Nanobody design against a DUF6148 family protein

Target, a DUF6148 family protein from Bacillales: MSNIKNELVDAQEMLKLWRDAEKNLASGRVKSYAVGSRNLTYLDLKEITERITYWENKVKKLKILASGRQIRRAKRFIPRDL

Starting nanobody (VHH), numbered sequentially along the chain: QVQLQESGGGLVQAGGSLRLSCTASGRTSSIEATGWFRQAPGKEREFVATVDSSGSSTDYADSVKGRFTISRDNAKNTVYLQMNSLKPEDTAVYYCAAINFPGSRSSRRYDYWGQGTQVTVSS

This is the structural model for those sequences.
Amino acid sequence: MSNIKNELVDAQEMLKLWRDAEKNLASGRVKSYAVGSRNLTYLDLKEITERITYWENKVKKLKILASGRQIRRAKRFIPRDL
Amino acid sequence: QVQLQESGGGLVQAGGSLRLSCTASGRTSSIEATGWFRQAPGKEREFVATVDSSGSSTDYADSVKGRFTISRDNAKNTVYLQMNSLKPEDTAVYYCAAINFPGSRSSRRYDYWGQGTQVTVSS
Repeated sequence: MSNIKNELVDAQEMLKLWRDAEKNLASGRVKSYAVGSRNLTYLDLKEITERITYWENKVKKLKILASGRQIRRAKRFIPRDL
Repeated sequence: QVQLQESGGGLVQAGGSLRLSCTASGRTSSIEATGWFRQAPGKEREFVATVDSSGSSTDYADSVKGRFTISRDNAKNTVYLQMNSLKPEDTAVYYCAAINFPGSRSSRRYDYWGQGTQVTVSS
């Protein structure tokens, strides 16, 4: 349970990191952008887009898991304490 | 941010064994794969092995397949490289690397790197 919440926060921060890299490099505001041990340039924009898509999908999946909601497979009434 | 620390390197005779360890700290839940690379003097850094975060998907360079085994202990945030049947050609600095994306044989795609540990195999 708490593992999923920590994973979601980390995934959201990863997504922000790669979106910030894209924003800065694509706009030309910087010639290089550091992520971890790497210095990215505009030549890396395709990889950066792949990373963004990857983390968008992870955040989406983790939000579903964190909500406790199951993918609908059969009709079932479940009482919830709201 | 993720920090990686290698250990277990040293001097060993040909035919011997060593086990390298790579312990991760910091924001480790975002690591999707961890790998080992090596670099001998005057040569380019080469891929050795990689393991995904679950421990179930592994890949090895042909030169080490059958001799080296990569594994992980997620409770300790540690990845191991068991190196058996060591040869003088295995002499190199071994680097641990981690990536926030599926693993790759290409060292340039890895986001975090350790400082390296020397392995020397004497004939």

None of these binders has been made or assayed, and all structures and effects on binding are computed predictions.

Step 1. In the starting nanobody, which is the first reference, the edits are Asn100 to Ile and Arg108 to Ser. Predicted affinity falls sharply, and neither is kept. Both sit in CDR3, where Asn100 lies against target Met14 and makes a backbone hydrogen bond with target Trp55, while Arg108 makes one with target Arg38. The variant cannot be placed on the target reliably, so there are no new contacts to show which edit is responsible.

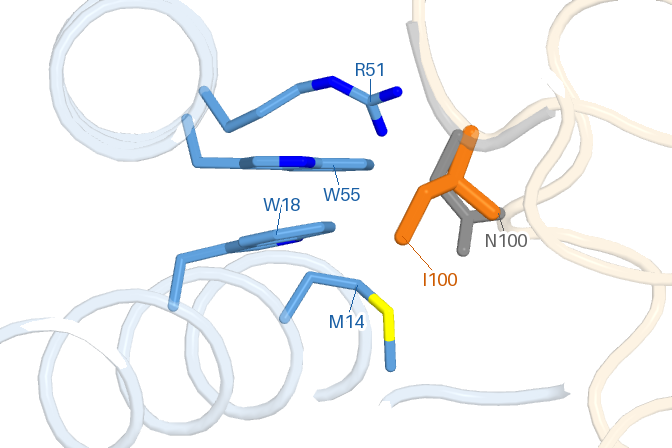
Binder Asn100 to Ile, with the old side chain in gray, the new one in orange, and target Met14, Trp18, Arg51 and Trp55 in blue. Each close-up shows one of several predicted models, with close polar atoms joined by dashes; the description keeps to bonds found in a majority of the models.

Step 2. Arg27 to Ser in CDR1, with Arg109 to Tyr in CDR3, is computed to be unfavorable. Ser27 gives up the salt bridge to target Glu13 and finds no lasting partner. Tyr109 keeps the backbone hydrogen bonds with target Arg38 and Arg51 and still rests on target Glu47, but the salt bridge to target Glu50 is gone. Lost charge pairing is a likely cost, though it cannot be divided between the sites. The reference stands.

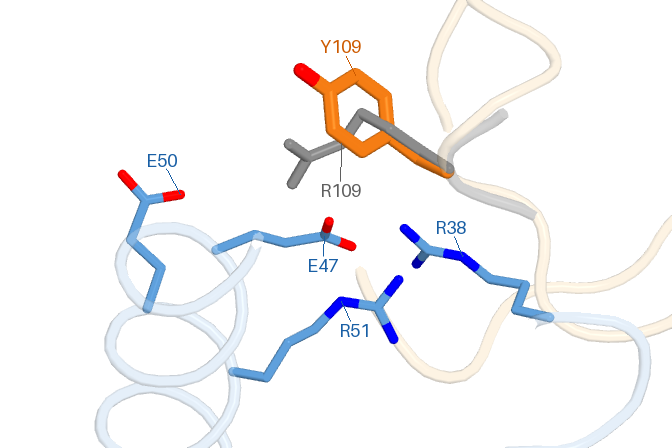
Binder Arg109 to Tyr beside target Arg38, Glu47, Glu50 and Arg51.

Step 3. CDR3 takes Phe101 to Leu, Arg108 to Pro and Arg109 to Lys. Predicted affinity falls steeply, and the set is dropped. Leu101 holds on to target Arg51 and Tyr54 but misses Glu50. Lys109, although still positive, does not bridge to target Glu50, and Pro108 loses the backbone hydrogen bond with target Arg38. The whole nanobody shifts, breaking contacts at its Ile99 and Asn100 as well, so the damage seems to extend along the loop.

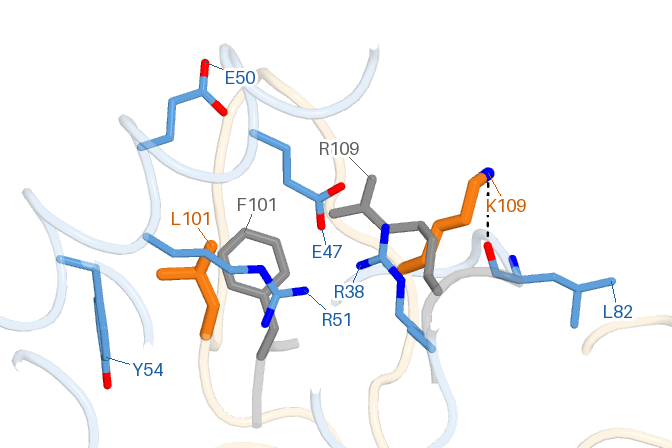
Binder Arg109 to Lys and Phe101 to Leu, with target Arg38, Glu47, Glu50, Arg51 and Tyr54.

Step 4. Ser29 to Gly in CDR1 comes with Ile99 to Tyr and Tyr110 to Phe in CDR3. The combination is computed to be strongly unfavorable and is discarded. In the reference, Ser29 hydrogen-bonds to target Asp10, Ile99 leans on target Arg51, and Tyr110 only grazes target Arg38. Glycine has no hydroxyl to offer, and tyrosine needs more room than isoleucine, but without a dependable model of the complex these remain possible explanations only.

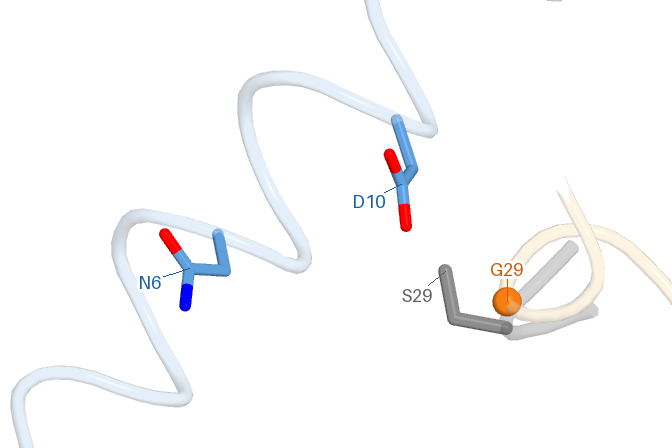
Binder Ser29 to Gly near target Asn6 and Asp10.

Step 5. With Ser30 to Ala in CDR1 and Phe101 to Tyr in CDR3, predicted affinity rises. Where Ser30 touches target Met14, Ala30 sits against target Trp55. Tyr101 covers the same target residues as phenylalanine: Glu50, Arg51 and Tyr54. A methyl group may suit the nonpolar methionine and tryptophan patch, and a ring hydroxyl may suit the charged surroundings of position 101, but neither effect is isolated. This variant becomes the reference.

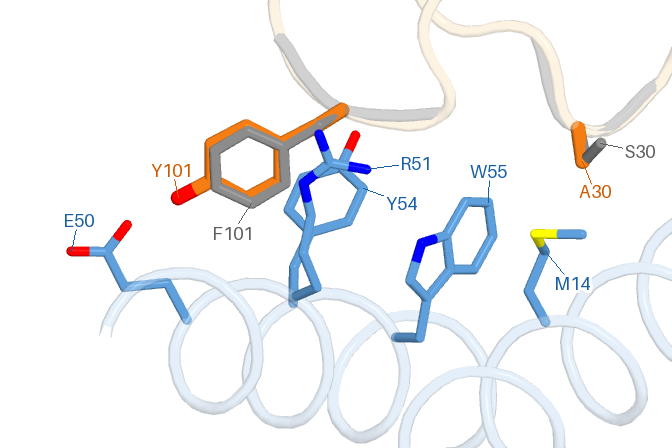
Binder Phe101 to Tyr and Ser30 to Ala among target Met14, Glu50, Arg51, Tyr54 and Trp55.

Step 6. The edits are Ser29 to Phe in CDR1 and Pro102 to Asp in CDR3. Predicted affinity falls by a wide margin. Phe29 lies against target Glu7 and Asp10 but loses serine's hydrogen bond to the latter. Asp102 hardly reaches target Tyr54, on which the proline ring rests, and the nanobody changes position. Each edit plausibly mismatches its surroundings, putting a nonpolar ring beside acids and a charge beside an aromatic surface. Neither is retained.

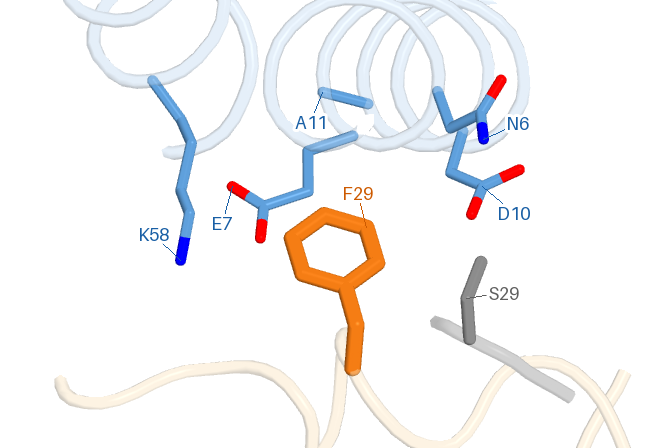
Binder Ser29 to Phe with target Asn6, Glu7, Asp10, Ala11 and Lys58.

Step 7. Asn100 to Ser, Tyr101 to Phe and Arg108 to Ser, all in CDR3, leave predicted affinity about level. Ser100 retains the packing and backbone hydrogen bond with target Trp55 but loses target Met14, and binder Glu32 slips off Trp55. Phe101 keeps the ring's partners. Ser108 preserves the backbone hydrogen bond with target Arg38, so that bond does not require an arginine in the binder. The reference is unchanged.

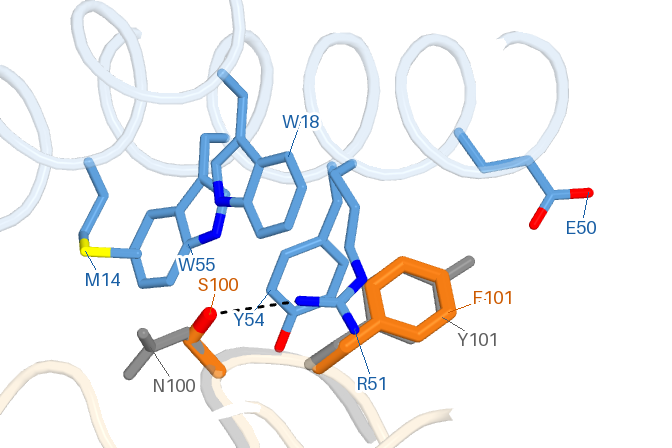
Binder Asn100 to Ser and Tyr101 to Phe, with target Met14, Trp18, Glu50, Arg51, Tyr54 and Trp55.

Step 8. Asn100 to Thr with Arg108 to Ser is computed to be favorable, and both CDR3 edits enter the reference. Thr100 keeps asparagine's contacts with target Met14 and Trp55 and adds a hydrogen bond to target Arg51. Ser108 maintains the backbone bond with target Arg38. Binder Glu32 and Ile99 lose their packing against target Trp55 and Arg51, respectively. Threonine's methyl and hydroxyl may serve the nonpolar and polar sides of this site at once; serine lacks the methyl, and the isoleucine of step 1 lacks the hydroxyl.

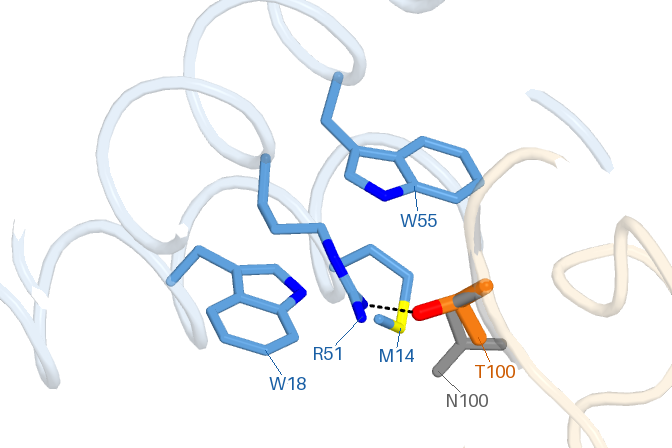
Binder Asn100 to Thr amid target Met14, Trp18, Arg51 and Trp55.

Step 9. Arg27 to Lys in CDR1 joins Tyr101 to Phe and Pro102 to Val in CDR3. Predicted affinity falls, so the reference stays. Arg27 by now forms salt bridges with target Asp10 and Glu13, whereas Lys27 reaches only Glu13. Phe101 meets the same residues as tyrosine, but Val102 makes only glancing contact with target Tyr54. As in step 6, replacing the proline loosens that contact, which may account for part of the loss.

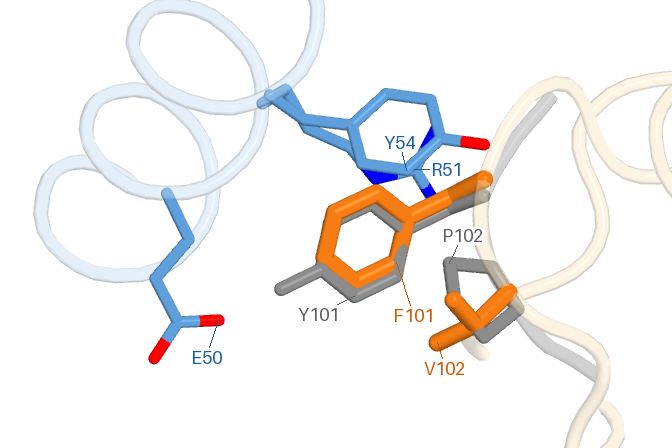
Binder Tyr101 to Phe and Pro102 to Val next to target Glu50, Arg51 and Tyr54.

Step 10. Ile99 to Val and Arg109 to Glu, in CDR3, are computed to be highly unfavorable and are set aside. Position 99 only brushes target Arg51 with either side chain. Arg109 in the reference bridges to target Glu47 and Glu50, while Glu109 retains just the backbone hydrogen bond with target Arg51. Binder Thr100 also loses its bond to Arg51, and Tyr101 leaves target Glu50. Reversing the charge beside the target's glutamates is the likelier cause.

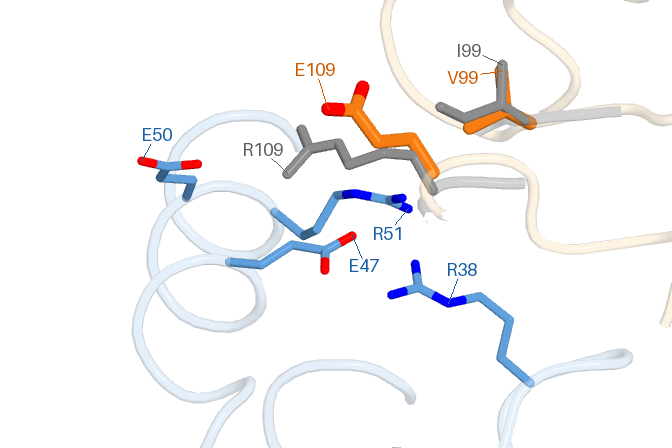
Binder Arg109 to Glu and Ile99 to Val, with target Arg38, Glu47, Glu50 and Arg51.

Step 11. After Tyr101 to Val and Arg109 to Asp in CDR3, predicted affinity falls sharply. Val101 touches target Arg51 and Tyr54 but no longer extends to Glu50. Asp109 forfeits the salt bridges and brings a negative charge close to target Glu47, and binder Thr100 loses its backbone bond with target Trp55. Repulsion and the smaller surface of valine could both contribute. The edits are not carried forward.

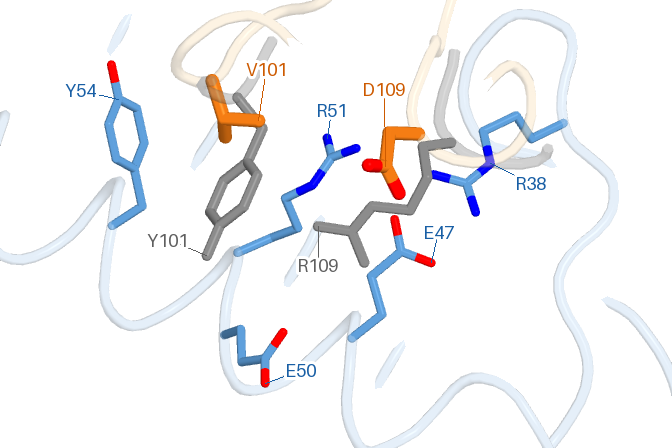
Binder Arg109 to Asp and Tyr101 to Val beside target Arg38, Glu47, Glu50, Arg51 and Tyr54.

Step 12. CDR1 takes Arg27 to Gly and Ala30 to Phe. Predicted affinity is essentially unchanged, and the reference remains. Gly27 abandons the salt bridges to target Asp10 and Glu13, while Phe30 lies on target Met14 and Trp55, as alanine does in the current reference. Either those bridges are worth little, as is common for charge pairs exposed to water, or the larger ring makes up for their loss.

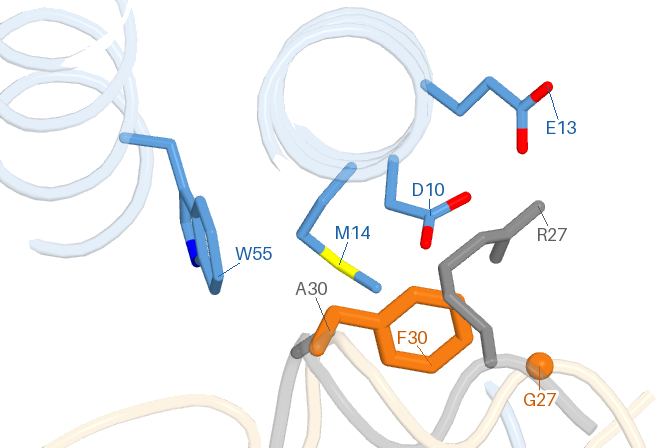
Binder Ala30 to Phe and Arg27 to Gly, with target Asp10, Glu13, Met14 and Trp55.

Step 13. The CDR3 set of Thr100 to Ser, Tyr101 to Phe and Arg109 to Glu is computed to be unfavorable and is not kept. Ser100 stays on target Trp55 but loses Met14 and the hydrogen bond to Arg51. Phe101 preserves the ring contacts. Glu109 makes backbone bonds with target Arg38 and Arg51 but no salt bridge. The loss is milder than with the same glutamate in step 10, perhaps because the binder's ring at 101 still reaches target Glu50.

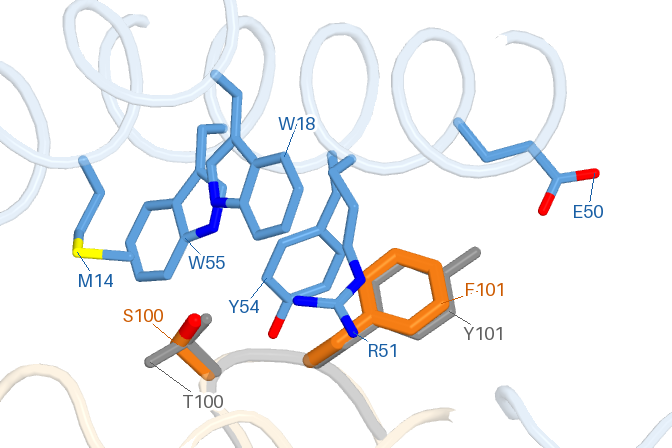
Binder Thr100 to Ser and Tyr101 to Phe among target Met14, Trp18, Glu50, Arg51, Tyr54 and Trp55.

Step 14. With Ser108 to Lys and Tyr110 to Phe in CDR3, predicted affinity holds roughly steady. Lys108 makes the same backbone hydrogen bond with target Arg38 as serine, and Phe110 skims that residue as tyrosine does. Neither the side chain at 108 nor the hydroxyl at 110 appears to do much at the interface. The reference is left as it is.

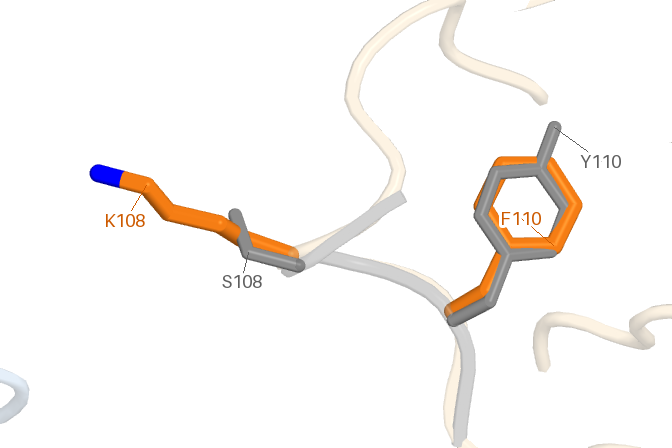
Binder Ser108 to Lys and Tyr110 to Phe, with no target residue near enough to draw.

Step 15. Arg27 to Pro and Ala30 to Thr in CDR1 accompany Ile99 to Val in CDR3. Predicted affinity rises, giving a new reference. Pro27 rests against target Asp10 without the former salt bridges. Thr30 keeps target Met14 and Trp55 and extends to Asp10, and binder Ser29 gains contact with target Glu7. Val99 remains at the fringe of target Arg51. A closer fit of CDR1 to the target helix may outweigh the lost charge pairs, although no single edit can be credited.

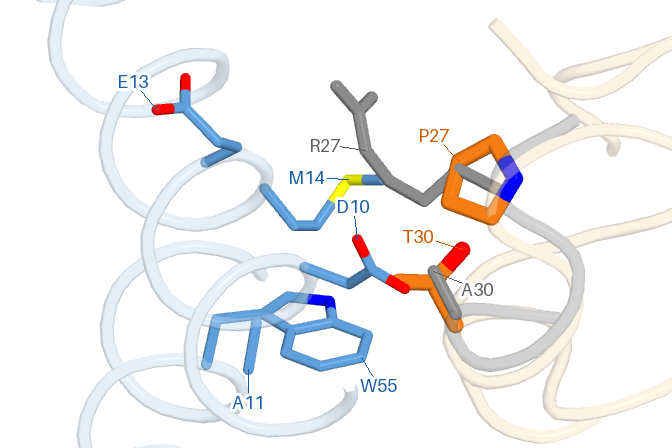
Binder Ala30 to Thr and Arg27 to Pro, with target Asp10, Ala11, Glu13, Met14 and Trp55.

Step 16. Ser29 to Gly in CDR1, with Ser108 to Met and Arg109 to Ser in CDR3, is computed to be strongly unfavorable. Gly29 lets go of target Glu7 and Asp10, and Ser109 cannot bridge to target Glu47 or Glu50. Met108 keeps the backbone bond with target Arg38. Binder Asp111 gains contact with target Trp18 but nears the like-charged Glu47, and Thr100 loses its bond to target Arg51. Losing polar anchors in both loops probably explains the result. The reference stands.

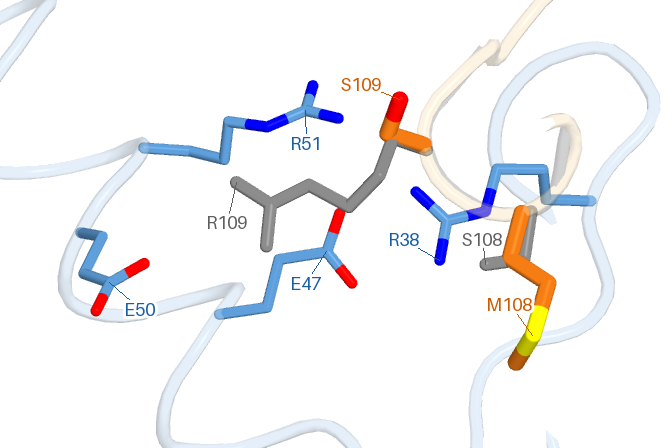
Binder Arg109 to Ser and Ser108 to Met near target Arg38, Glu47, Glu50 and Arg51.

Step 17. Ser29 to Gly is now paired with Tyr101 to His. Predicted affinity falls, and both edits are dropped. Gly29 again has no stable partner, and neighboring Pro27 comes away from target Asp10. His101 meets target Arg51 and Tyr54 but not Glu50. Binder Thr100 loses its bond to target Arg51, and Asp111 approaches target Glu47. A looser CDR1, a smaller ring in CDR3, or both may be responsible.

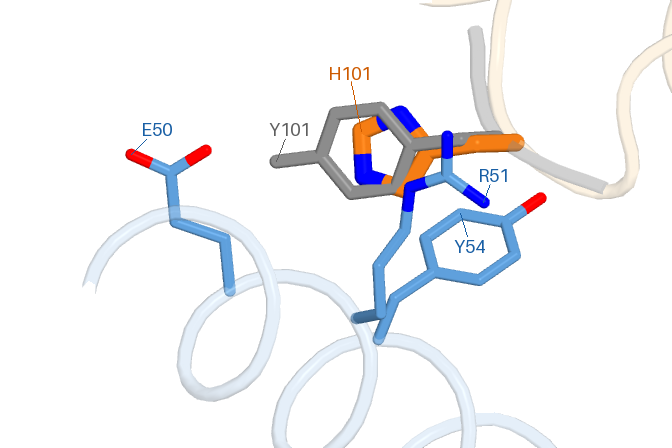
Binder Tyr101 to His beside target Glu50, Arg51 and Tyr54.

Step 18. The edits are Thr30 to Ile in CDR1 and Tyr110 to Pro in CDR3. Predicted affinity falls steeply, leaving the reference in place. Ile30 keeps target Asp10, Met14 and Trp55, and Pro110 has only marginal contacts, like the tyrosine. Yet the nanobody moves: its Glu32 loses packing against target Tyr54, and Thr100 loses target Met14 and the backbone bond with Trp55. The edited residues' own contacts do not explain this; proline may distort the CDR3 backbone.

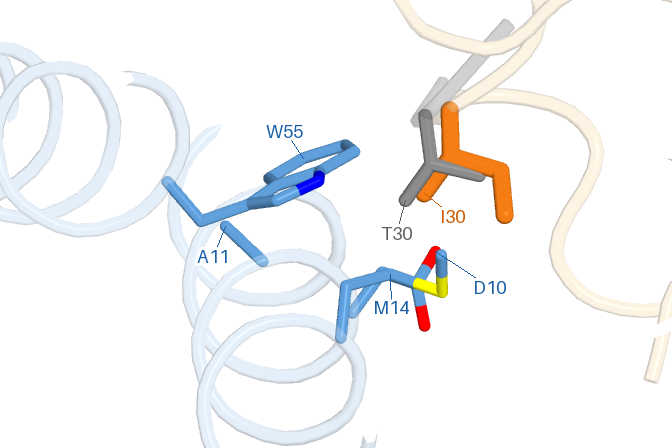
Binder Thr30 to Ile with target Asp10, Ala11, Met14 and Trp55.

Step 19. Tyr101 to Gln and Tyr112 to Leu, both in CDR3, are computed to be very unfavorable, and neither is adopted. In the reference, Tyr101 spreads across target Glu50, Arg51 and Tyr54, and Tyr112 covers target Gly36. No trustworthy bound arrangement emerges for the variant. Removing these broad aromatic surfaces is a plausible cause, but their separate importance is unresolved.

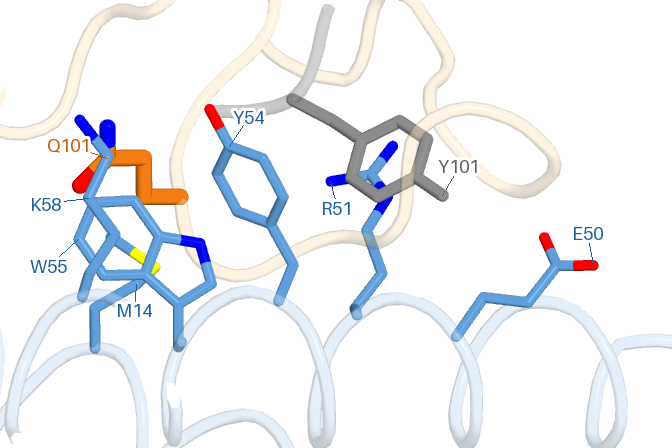
Binder Tyr101 to Gln, overlaid on the reference pose, with target Met14, Glu50, Arg51, Tyr54, Trp55 and Lys58.

The best design overall is the reference from step 15: QVQLQESGGGLVQAGGSLRLSCTASGPTSTIEATGWFRQAPGKEREFVATVDSSGSSTDYADSVKGRFTISRDNAKNTVYLQMNSLKPEDTAVYYCAAVTYPGSRSSSRYDYWGQGTQVTVSS

It carries Arg27 to Pro, Ser30 to Thr, Ile99 to Val, Asn100 to Thr, Phe101 to Tyr and Arg108 to Ser. Its predicted affinity is far above that of the starting nanobody, and its interface is modelled with confidence.

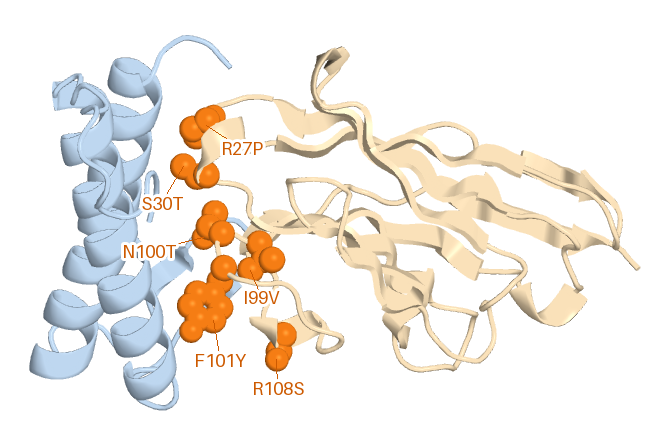
The whole final complex, with the target in pale blue, the binder in pale orange and the side chains that differ from the start as orange spheres.

Against this target, the predictions favor a CDR3 that matches a helical surface of mixed charged and nonpolar character. They favor arginine at binder position 109, facing target Glu47 and Glu50, and a large aromatic ring at 101, tyrosine or phenylalanine, across target Glu50, Arg51 and Tyr54. Threonine at 100 combines packing against target Met14 and Trp55 with a hydrogen bond to Arg51, and proline at 102 maintains contact with target Tyr54.

In CDR1, the favored pattern is serine at 29, bonded to target Asp10, and a side chain at 30 with nonpolar surface for target Met14 and Trp55, best seen as threonine alongside Pro27. A positive charge appears dispensable at binder positions 27 and 108. Binder Glu32 engages target Tyr54 and Lys58, Asp111 bridges to target Arg38 and Arg51, and Tyr112 and Trp113 meet the target loop at Gly36 and Ser37. Of these, only Tyr112 is ever edited, so their value is inferred mainly from the modelled contacts.

The predictions disfavor designs that replace binder Arg109, shrink or remove the ring at 101, or give up Ser29 or Pro102. Isoleucine at 100, tyrosine at 99, leucine at 112 and proline at 108 or 110 also appear only in variants with much lower predicted affinity. Because every step combines edits, the patterns that recur, at binder positions 29, 101 and 109, deserve the most weight.